# Fitting a nanobody to the toxin RelE

The target is the addiction module toxin RelE from Bacteroidota: MPIFALKKIEAIIGKQEFFEIIIDGKSQYEDFCDKIKGNQQYNSELKTILSYMDLVANLQSLPEKRFKDITLAKETVKEYEFKSKNLRAYAFHIKKTGKLVAYWGFKNSQKKDIVKFRSIKKQYLQSLEK

The starting binder is a nanobody (VHH): QVQLVESGGGLVQAGGSLRLSCAASGYTSGILRMGWFRQAPGKEREGVAAMFLVTGRTLYADSVKGRFTISRDKGKNTVYLQMDSLKPEDTATYYCAALYLNEGGDLYEQWGQGTQVTVSS

Backbone model:
């Protein structure tokens, strides 16, 4: 069972809070930033996805091509996908008004990445059980 | 780094107008959102208006909708807040703020020094 920690994204100011996930001491966001380092297109798209999170934190709607509810039927904890041309970020609902950004990936691996995201969500929620 | 310089505050009578400016300099290519917050004595800081530079979307607090307009210069590094039909309740220190992503991948909210707006009855 992984050890989870949350880090609030303090720079996003709004009615909804955003958090990044730390898994066994490793920031998923930082690892993804390292992976795309030096790619100008991907770094431009990272800015786009972060801008969408900032809009959502301020209760602004976005079209499904940018921000999509991907929650499976009968799931009580909502799941979300932030999208740019080539990049994806996956989040699930936490606390009263928060979103935990749990996985970052690429469009061309979306199906595989959603499976990984849902595994992380399940493990995190299990880690909260007493 | 991003630096923000505000101007245009002052004293105005109720019903009057002011235009605030915020000029950004430094690493401006990383700016994702520019906007205005305000704080009156004894009150919490509140968002007033924002321009989301990636999408072009603007957002206003309900209390200023229809009276305030955020806009930007053609150069894209200066935003303005046109404040019309000012009320005593608009009296506050107004702060320019920018959300930006630095070259190292860190996300910051940068703040200006603030400019005072006082609306007398």
């Amino acid at each position: 069972m992984p050890i989870f920690a949350l880090k609030k994204i303090e720079a996003i100011i709004g009615k909804q809070e955003f958090f990044e996930i730390i898994i066994d001491g490793k920031s998923q966001y930082e690892d993804f930033c390292d992976k795309i380092k030096g790619n100008q297109q991907y770094n431009s798209e990272l800015k786009t996805i972060l801008s969408y999170m900032d809009l959502v934190a301020n209760l602004q709607s976005l079209p499904e091509k940018r921000f999509k509810d991907i929650t499976l039927a009968k799931e009580t904890v909502k799941e979300y996908e932030f999208k740019s041309k080539n990049l994806r970020a996956y989040a699930f609902h936490i606390k009263k008004t928060g979103k935990l950004v749990a996985y970052w990936g690429f469009k061309n691996s979306q199906k595989k990445d959603i499976v990984k995201f849902r595994s992380i969500k399940k493990q995190y929620l299990q880690s909260l059980e007493k | 780094q991003v630096q923000l310089v505000e101007s245009g505050g002052g004293l105005v009578q109720a019903g009057g107008s002011l235009r605030l400016s915020c000029a950004a300099s430094g690493y401006t290519s990383g700016i994702l959102r520019m906007g205005w917050f305000r704080q009156a004595p004894g009150k919490e800081r509140e968002g007033v208006a924002a321009m989301f530079l990636v999408t072009g979307r603007t957002l206003y607090a309900d209390s200023v909708k229809g009276r305030f307009t955020i806009s930007r210069d053609k150069g894209k590094n200066t935003v303005y807040l046109q404040m019309d039909s000012l009320k005593p309740e608009d009296t506050a220190t107004y702060y320019c703020a920018a959300l930006y992503l630095n070259e190292g991948g860190d996300l910051y909210e940068q703040w200006g020094q603030g400019t005072q707006v006082t609306v007398s009855s």

Numbering is sequential along each chain and follows no antibody scheme. The site centres on a target helix that presents K47, L50, S51, D54, L55 and N58. The target also offers a hydrophobic loop (A11, I12, I13) and two acidic residues, E20 and E30.

Every structure and outcome here comes from computation, with no assay behind it. Each variant is made from the best design so far, the incumbent, and compared with it.

## Facing the central helix

How would you classify the predicted effect of F52Y on affinity: enhancing, neutral or detrimental? Binder F52, in CDR2, rests against target D54 and L55.

Result: Enhancing, as predicted by the computation, and this variant becomes the incumbent. Y52 keeps both contacts and adds a hydrogen bond to target D54. The hydroxyl probably gives the carboxylate a partner without sacrificing the ring's packing.

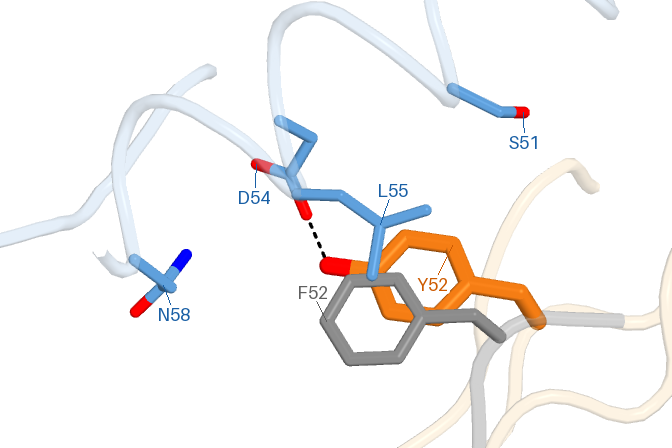
F52Y near target S51, D54, L55 and N58, with the old side chain gray, the new one orange and target residues blue. Only one of the repeated predictions is pictured each time, with dashes for its possible hydrogen bonds; the text goes by what most predictions agree on, which may be fewer bonds.

Would L32S+R33N+L59Y be predicted to bind less well than the incumbent? In CDR1, L32 touches target K47 and L50, and R33 forms a salt bridge with target D54. In CDR2, L59 meets target L55 and Q60.

Result: Yes, far weaker binding is predicted. No reliable pose emerges. Losing both a hydrophobic side chain and a positive charge could explain this, but the three effects cannot be separated.

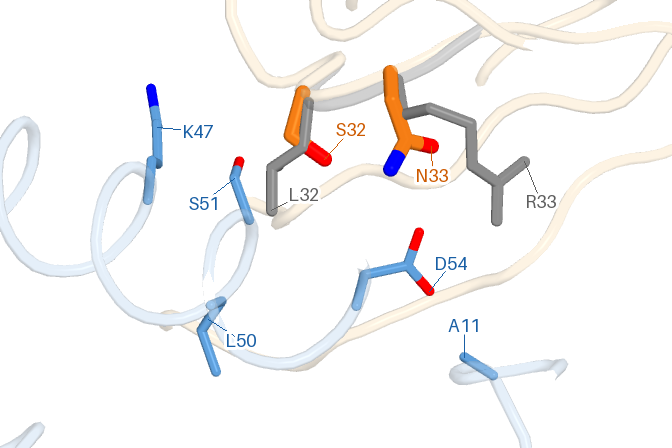
L32S+R33N overlaid on the incumbent's pose, near target K47, L50 and D54.

Does L99Y compromise predicted binding? Binder L99, in CDR3, lies against target A11 and D54.

Result: Yes, it is predicted to compromise it severely. The binder cannot be placed with confidence. Leucine touches both the target's loop and its helix, and a rigid ring may be too large for the space between them.

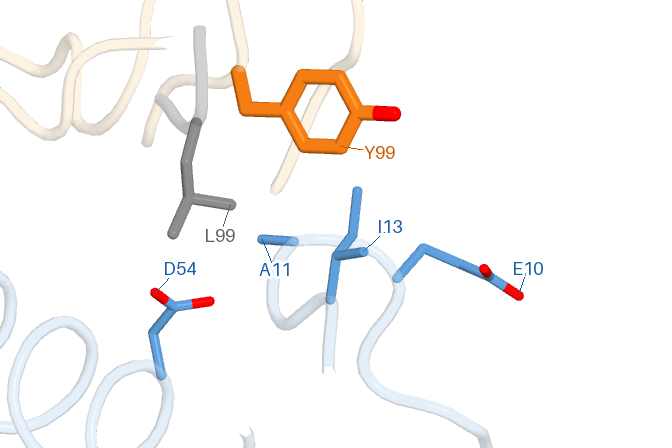
L99Y with target E10, A11, I13 and D54.

Would R33Y+L101I+G105S be expected to bind more weakly than the incumbent, or more strongly? Binder R33 pairs with target D54. In CDR3, L101 touches target L46 and L50, and the G105 backbone hydrogen-bonds to target Y29.

Result: Much more weakly, the prediction says. The pose is too uncertain to show new contacts. The missing positive charge is one suspect, though a β-branched isoleucine or the loss of a flexible glycine could also distort CDR3.

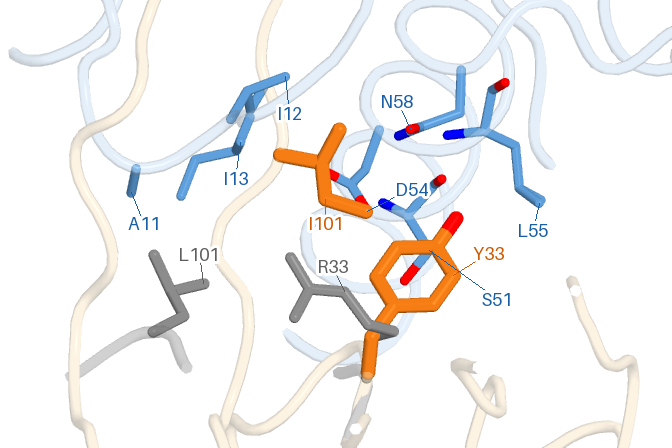
R33Y+L101I overlaid on the incumbent's pose, near target A11, I12, S51 and D54.

## CDR3 and the flanks of the site

Can you tell whether D106R+E109R leaves predicted binding better or worse? In CDR3, D106 has no lasting contact with the target, while E109 lies against target A11 and I13.

Result: Predicted binding is better, and both replacements pass into the incumbent. R106 forms salt bridges with target E20 and E30, despite lying near the positive target K7. R109 still touches target I13 and hydrogen-bonds to the backbone of target A11. Better charge matching is a likely reason, although neither replacement is tested alone.

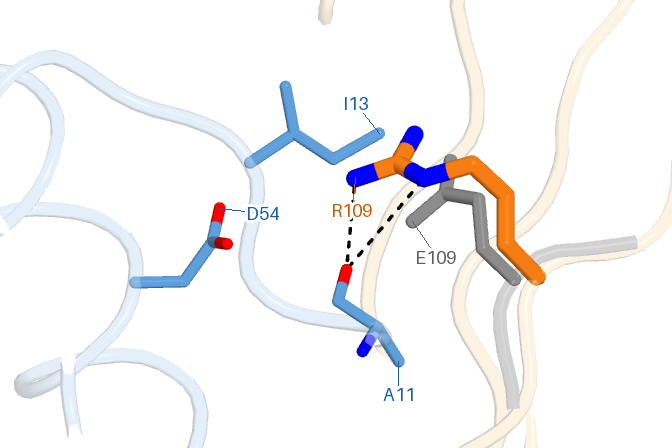
E109R with target A11, I13 and D54.

Is the predicted effect of L107S on affinity enhancing, neutral or detrimental? Binder L107, in CDR3, nestles against target I12 and L50.

Result: Detrimental to predicted affinity. S107 holds no stable contact, and the pose shifts, with binder R33 leaving target D54 for the backbone of target A11. Serine is probably too small and polar to anchor this hydrophobic spot.

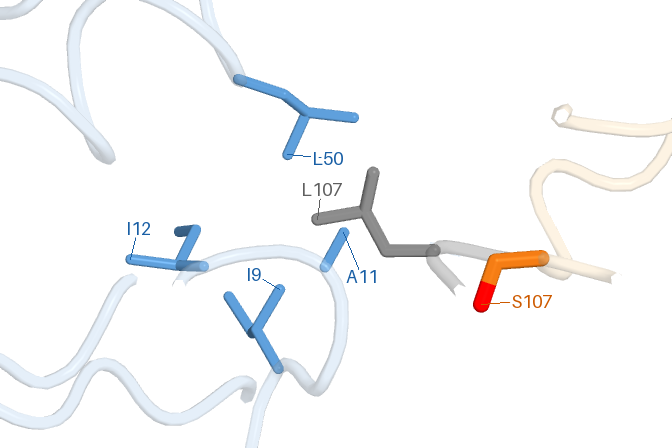
L107S with target I9, A11, I12 and L50.

Is weaker binding expected from L59F+R106S? Binder L59 touches target L55, N58 and Q60, and binder R106 bridges target E20 and E30.

Result: Yes, much weaker binding is predicted. F59 still reaches target L55 and Q60, but S106 finds no regular partner. The lost salt bridges seem the likelier cause, though L59F may contribute.

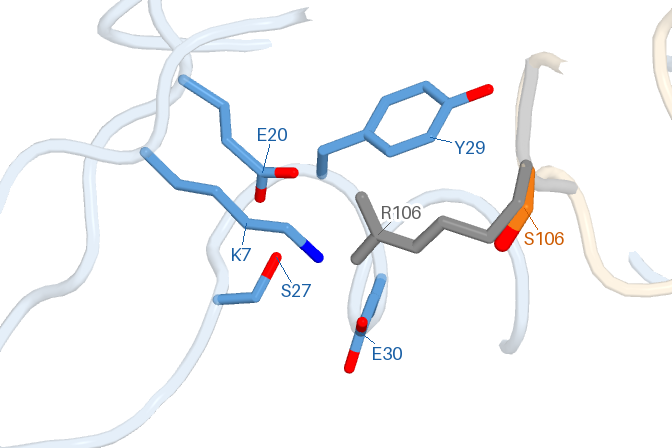
R106S with target K7, E20, Y29 and E30.

## Across the helix and the hydrophobic loop

Is R33K+Y52W+R109Y predicted to compromise binding? Binder R33 and Y52 both bond to target D54, and Y52 also leans on target S51 and L55. Binder R109 contacts target A11 and I13.

Result: No, it is a predicted improvement, and becomes the incumbent. K33 preserves the salt bridge. W52 keeps a hydrogen bond to target D54 and packs against target L55 and N58, while Y109 covers target A11 and I13. Broader aromatic packing may help, but the gain belongs to the three replacements as a set.

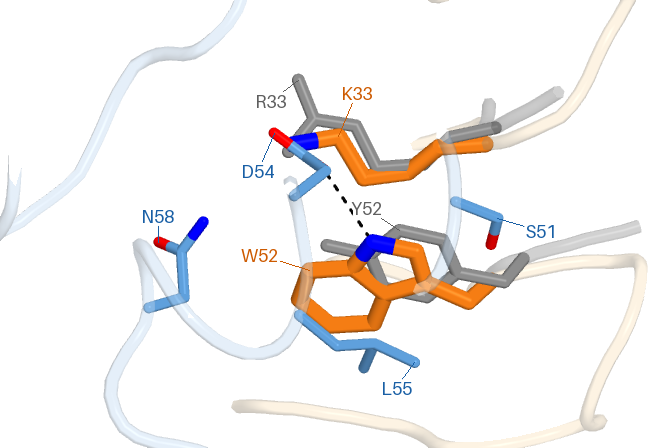
R33K+Y52W with target S51, D54, L55 and N58.

Would you expect G30W+Y109F to bind more weakly or more strongly? In CDR1, G30 only grazes target K47. Binder Y109 lies on target A11 and I13.

Result: Far weaker binding is expected. W30 reaches target N43, F109 has no persistent contact, and the binder shifts. Its K33 leaves target D54, and its W52 trades target L55 and N58 for A11 and I12. Added bulk in CDR1 may force the move, though the missing hydroxyl could matter too.

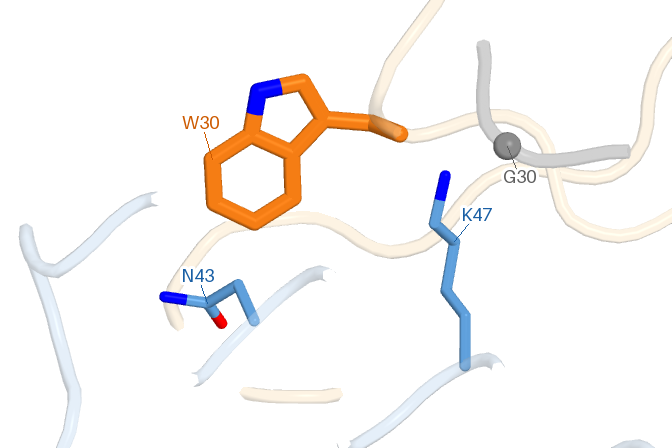
G30W with target N43 and K47.

Does W52S+L107Y leave predicted binding better or worse? Binder W52 engages target D54, L55 and N58, and binder L107 sits against target I12 and L50.

Result: Predicted binding is far worse. No dependable pose is found, so contacts cannot explain it. Serine may leave a gap over the helix, and tyrosine may crowd the space that leucine fills.

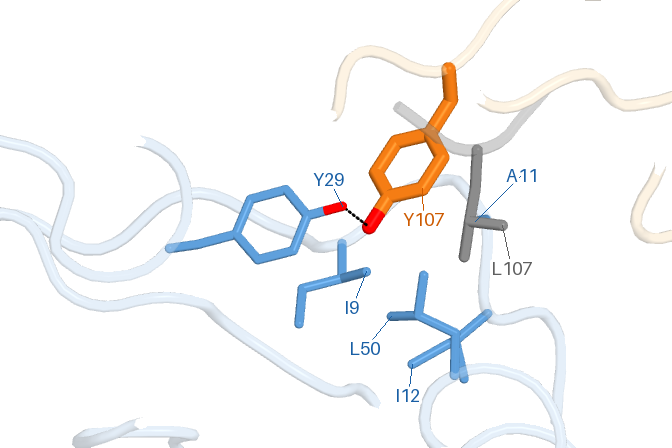
L107Y with target I9, A11, I12, Y29 and L50.

How would you classify L107F for predicted affinity: enhancing, neutral or detrimental? It puts a hydrophobic ring in place of the leucine touching target I12 and L50.

Result: The predicted effect is detrimental. F107 meets target I9, A11 and L50, but the pose moves and binder K33 loses its salt bridge to target D54. Since serine also fares worse here, the position seems to need leucine's size and shape as well as its hydrophobicity.

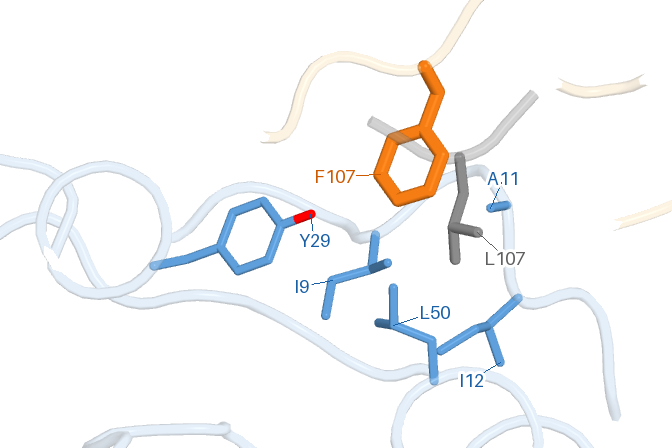
L107F with target I9, A11, I12, Y29 and L50.

## CDR2 and CDR1 along the helix

Would W52N be expected to bind less well than the incumbent? The binder's tryptophan hydrogen-bonds to target D54 and spreads over target L55 and N58.

Result: Yes, weaker binding is predicted. N52 touches target L55 and bonds to the backbone of target S51, but gives up target D54 and N58. A small amide apparently cannot stand in for a broad ring bearing a hydrogen-bond donor.

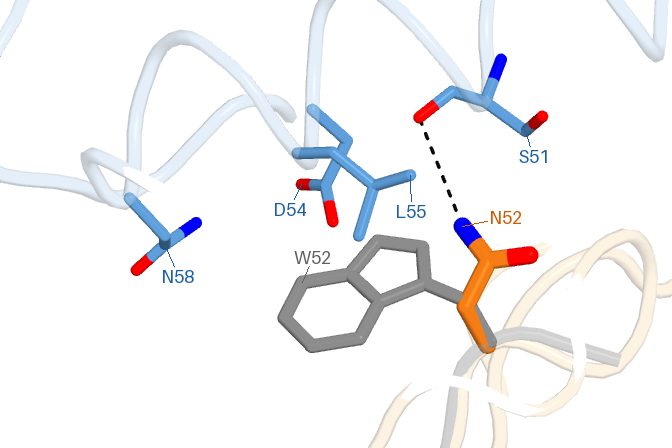
W52N with target S51, D54, L55 and N58.

Does W52R+L99I compromise modelled binding? Both original residues touch target D54, with W52 also reaching target L55 and N58, and L99 reaching target A11.

Result: Yes, modelled binding suffers greatly. No convincing pose appears. Arginine could in principle pair with target D54, but it lacks tryptophan's broad hydrophobic face, and isoleucine branches differently from leucine. Either change might spoil the fit.

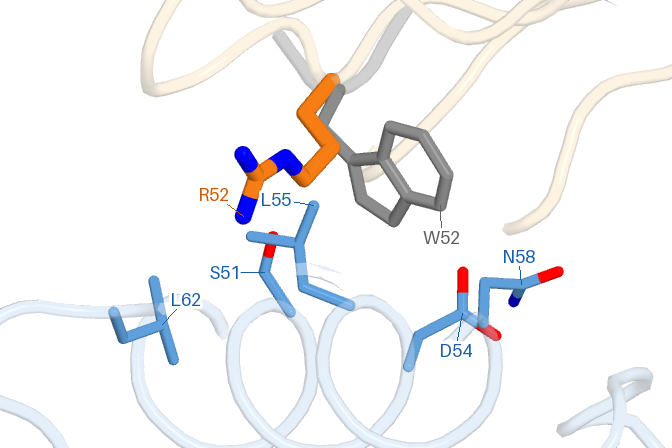
W52R overlaid on the incumbent's pose, near target S51, D54, L55 and N58.

Would G30D be predicted to bind more weakly or more strongly? Binder G30 makes only glancing contact with target K47.

Result: Much more weakly, by prediction. D30 gains a salt bridge to target K47, but the binder shifts, separating its K33 from target D54 and its W52 from target L55 and N58. The variant containing G30W moves similarly, suggesting that glycine's small size or backbone freedom helps maintain the pose.

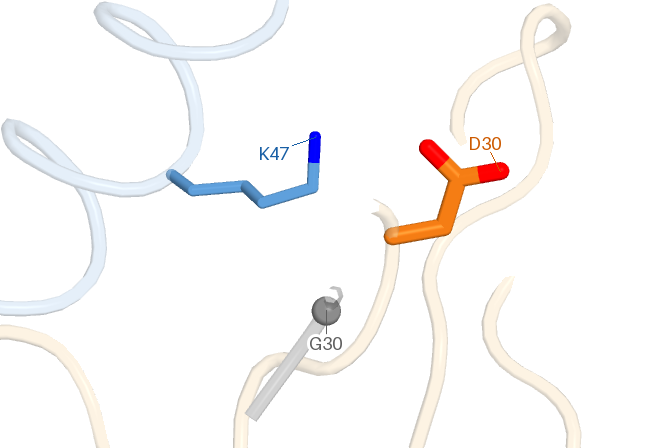
G30D with target K47.

Can you tell whether L32H+K33N makes predicted binding better or worse? Binder L32 rests on target K47, L50 and S51, and binder K33 pairs with target D54.

Result: Far worse, in the prediction. The binder's placement is uncertain. Every variant lacking a positive charge at binder position 33 fares badly, which points to the salt bridge, though each also carries other replacements.

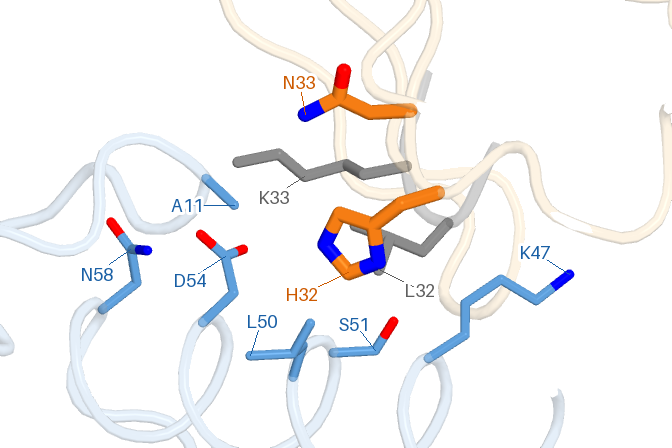
L32H+K33N with target K47, L50, S51 and D54.

## What RelE wants from a binder

The best design overall carries R33K+F52W+D106R+E109Y and is predicted to bind far better than the starting nanobody, with a confidently modelled interface.

Its sequence is: QVQLVESGGGLVQAGGSLRLSCAASGYTSGILKMGWFRQAPGKEREGVAAMWLVTGRTLYADSVKGRFTISRDKGKNTVYLQMDSLKPEDTATYYCAALYLNEGGRLYYQWGQGTQVTVSS

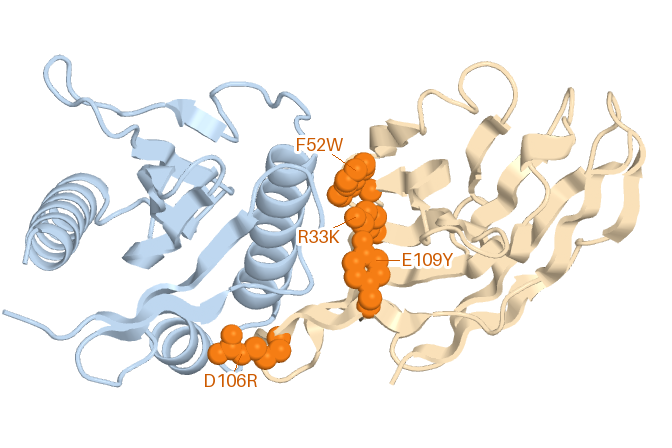
The final complex, with the target pale blue, the binder pale orange and side chains that differ from the start as orange spheres.

The predictions favor a binder organized around target D54, with lysine or arginine at binder position 33 and a hydrogen-bonding aromatic, tryptophan or tyrosine, at 52. Binder leucines 32, 99, 101 and 107 supply the surrounding packing, and single replacements support keeping those at 99 and 107. On the flanks, the favored design sets R106 against target E20 and E30, and Y109 against target A11 and I13, although neither is tested in isolation.

The predictions argue against removing the binder's charge at 33 or 106, shrinking 52, enlarging 99, resizing 107 or replacing glycine 30. They favor new contacts that leave the pose intact: even an added salt bridge is a poor trade when the one to target D54 is lost.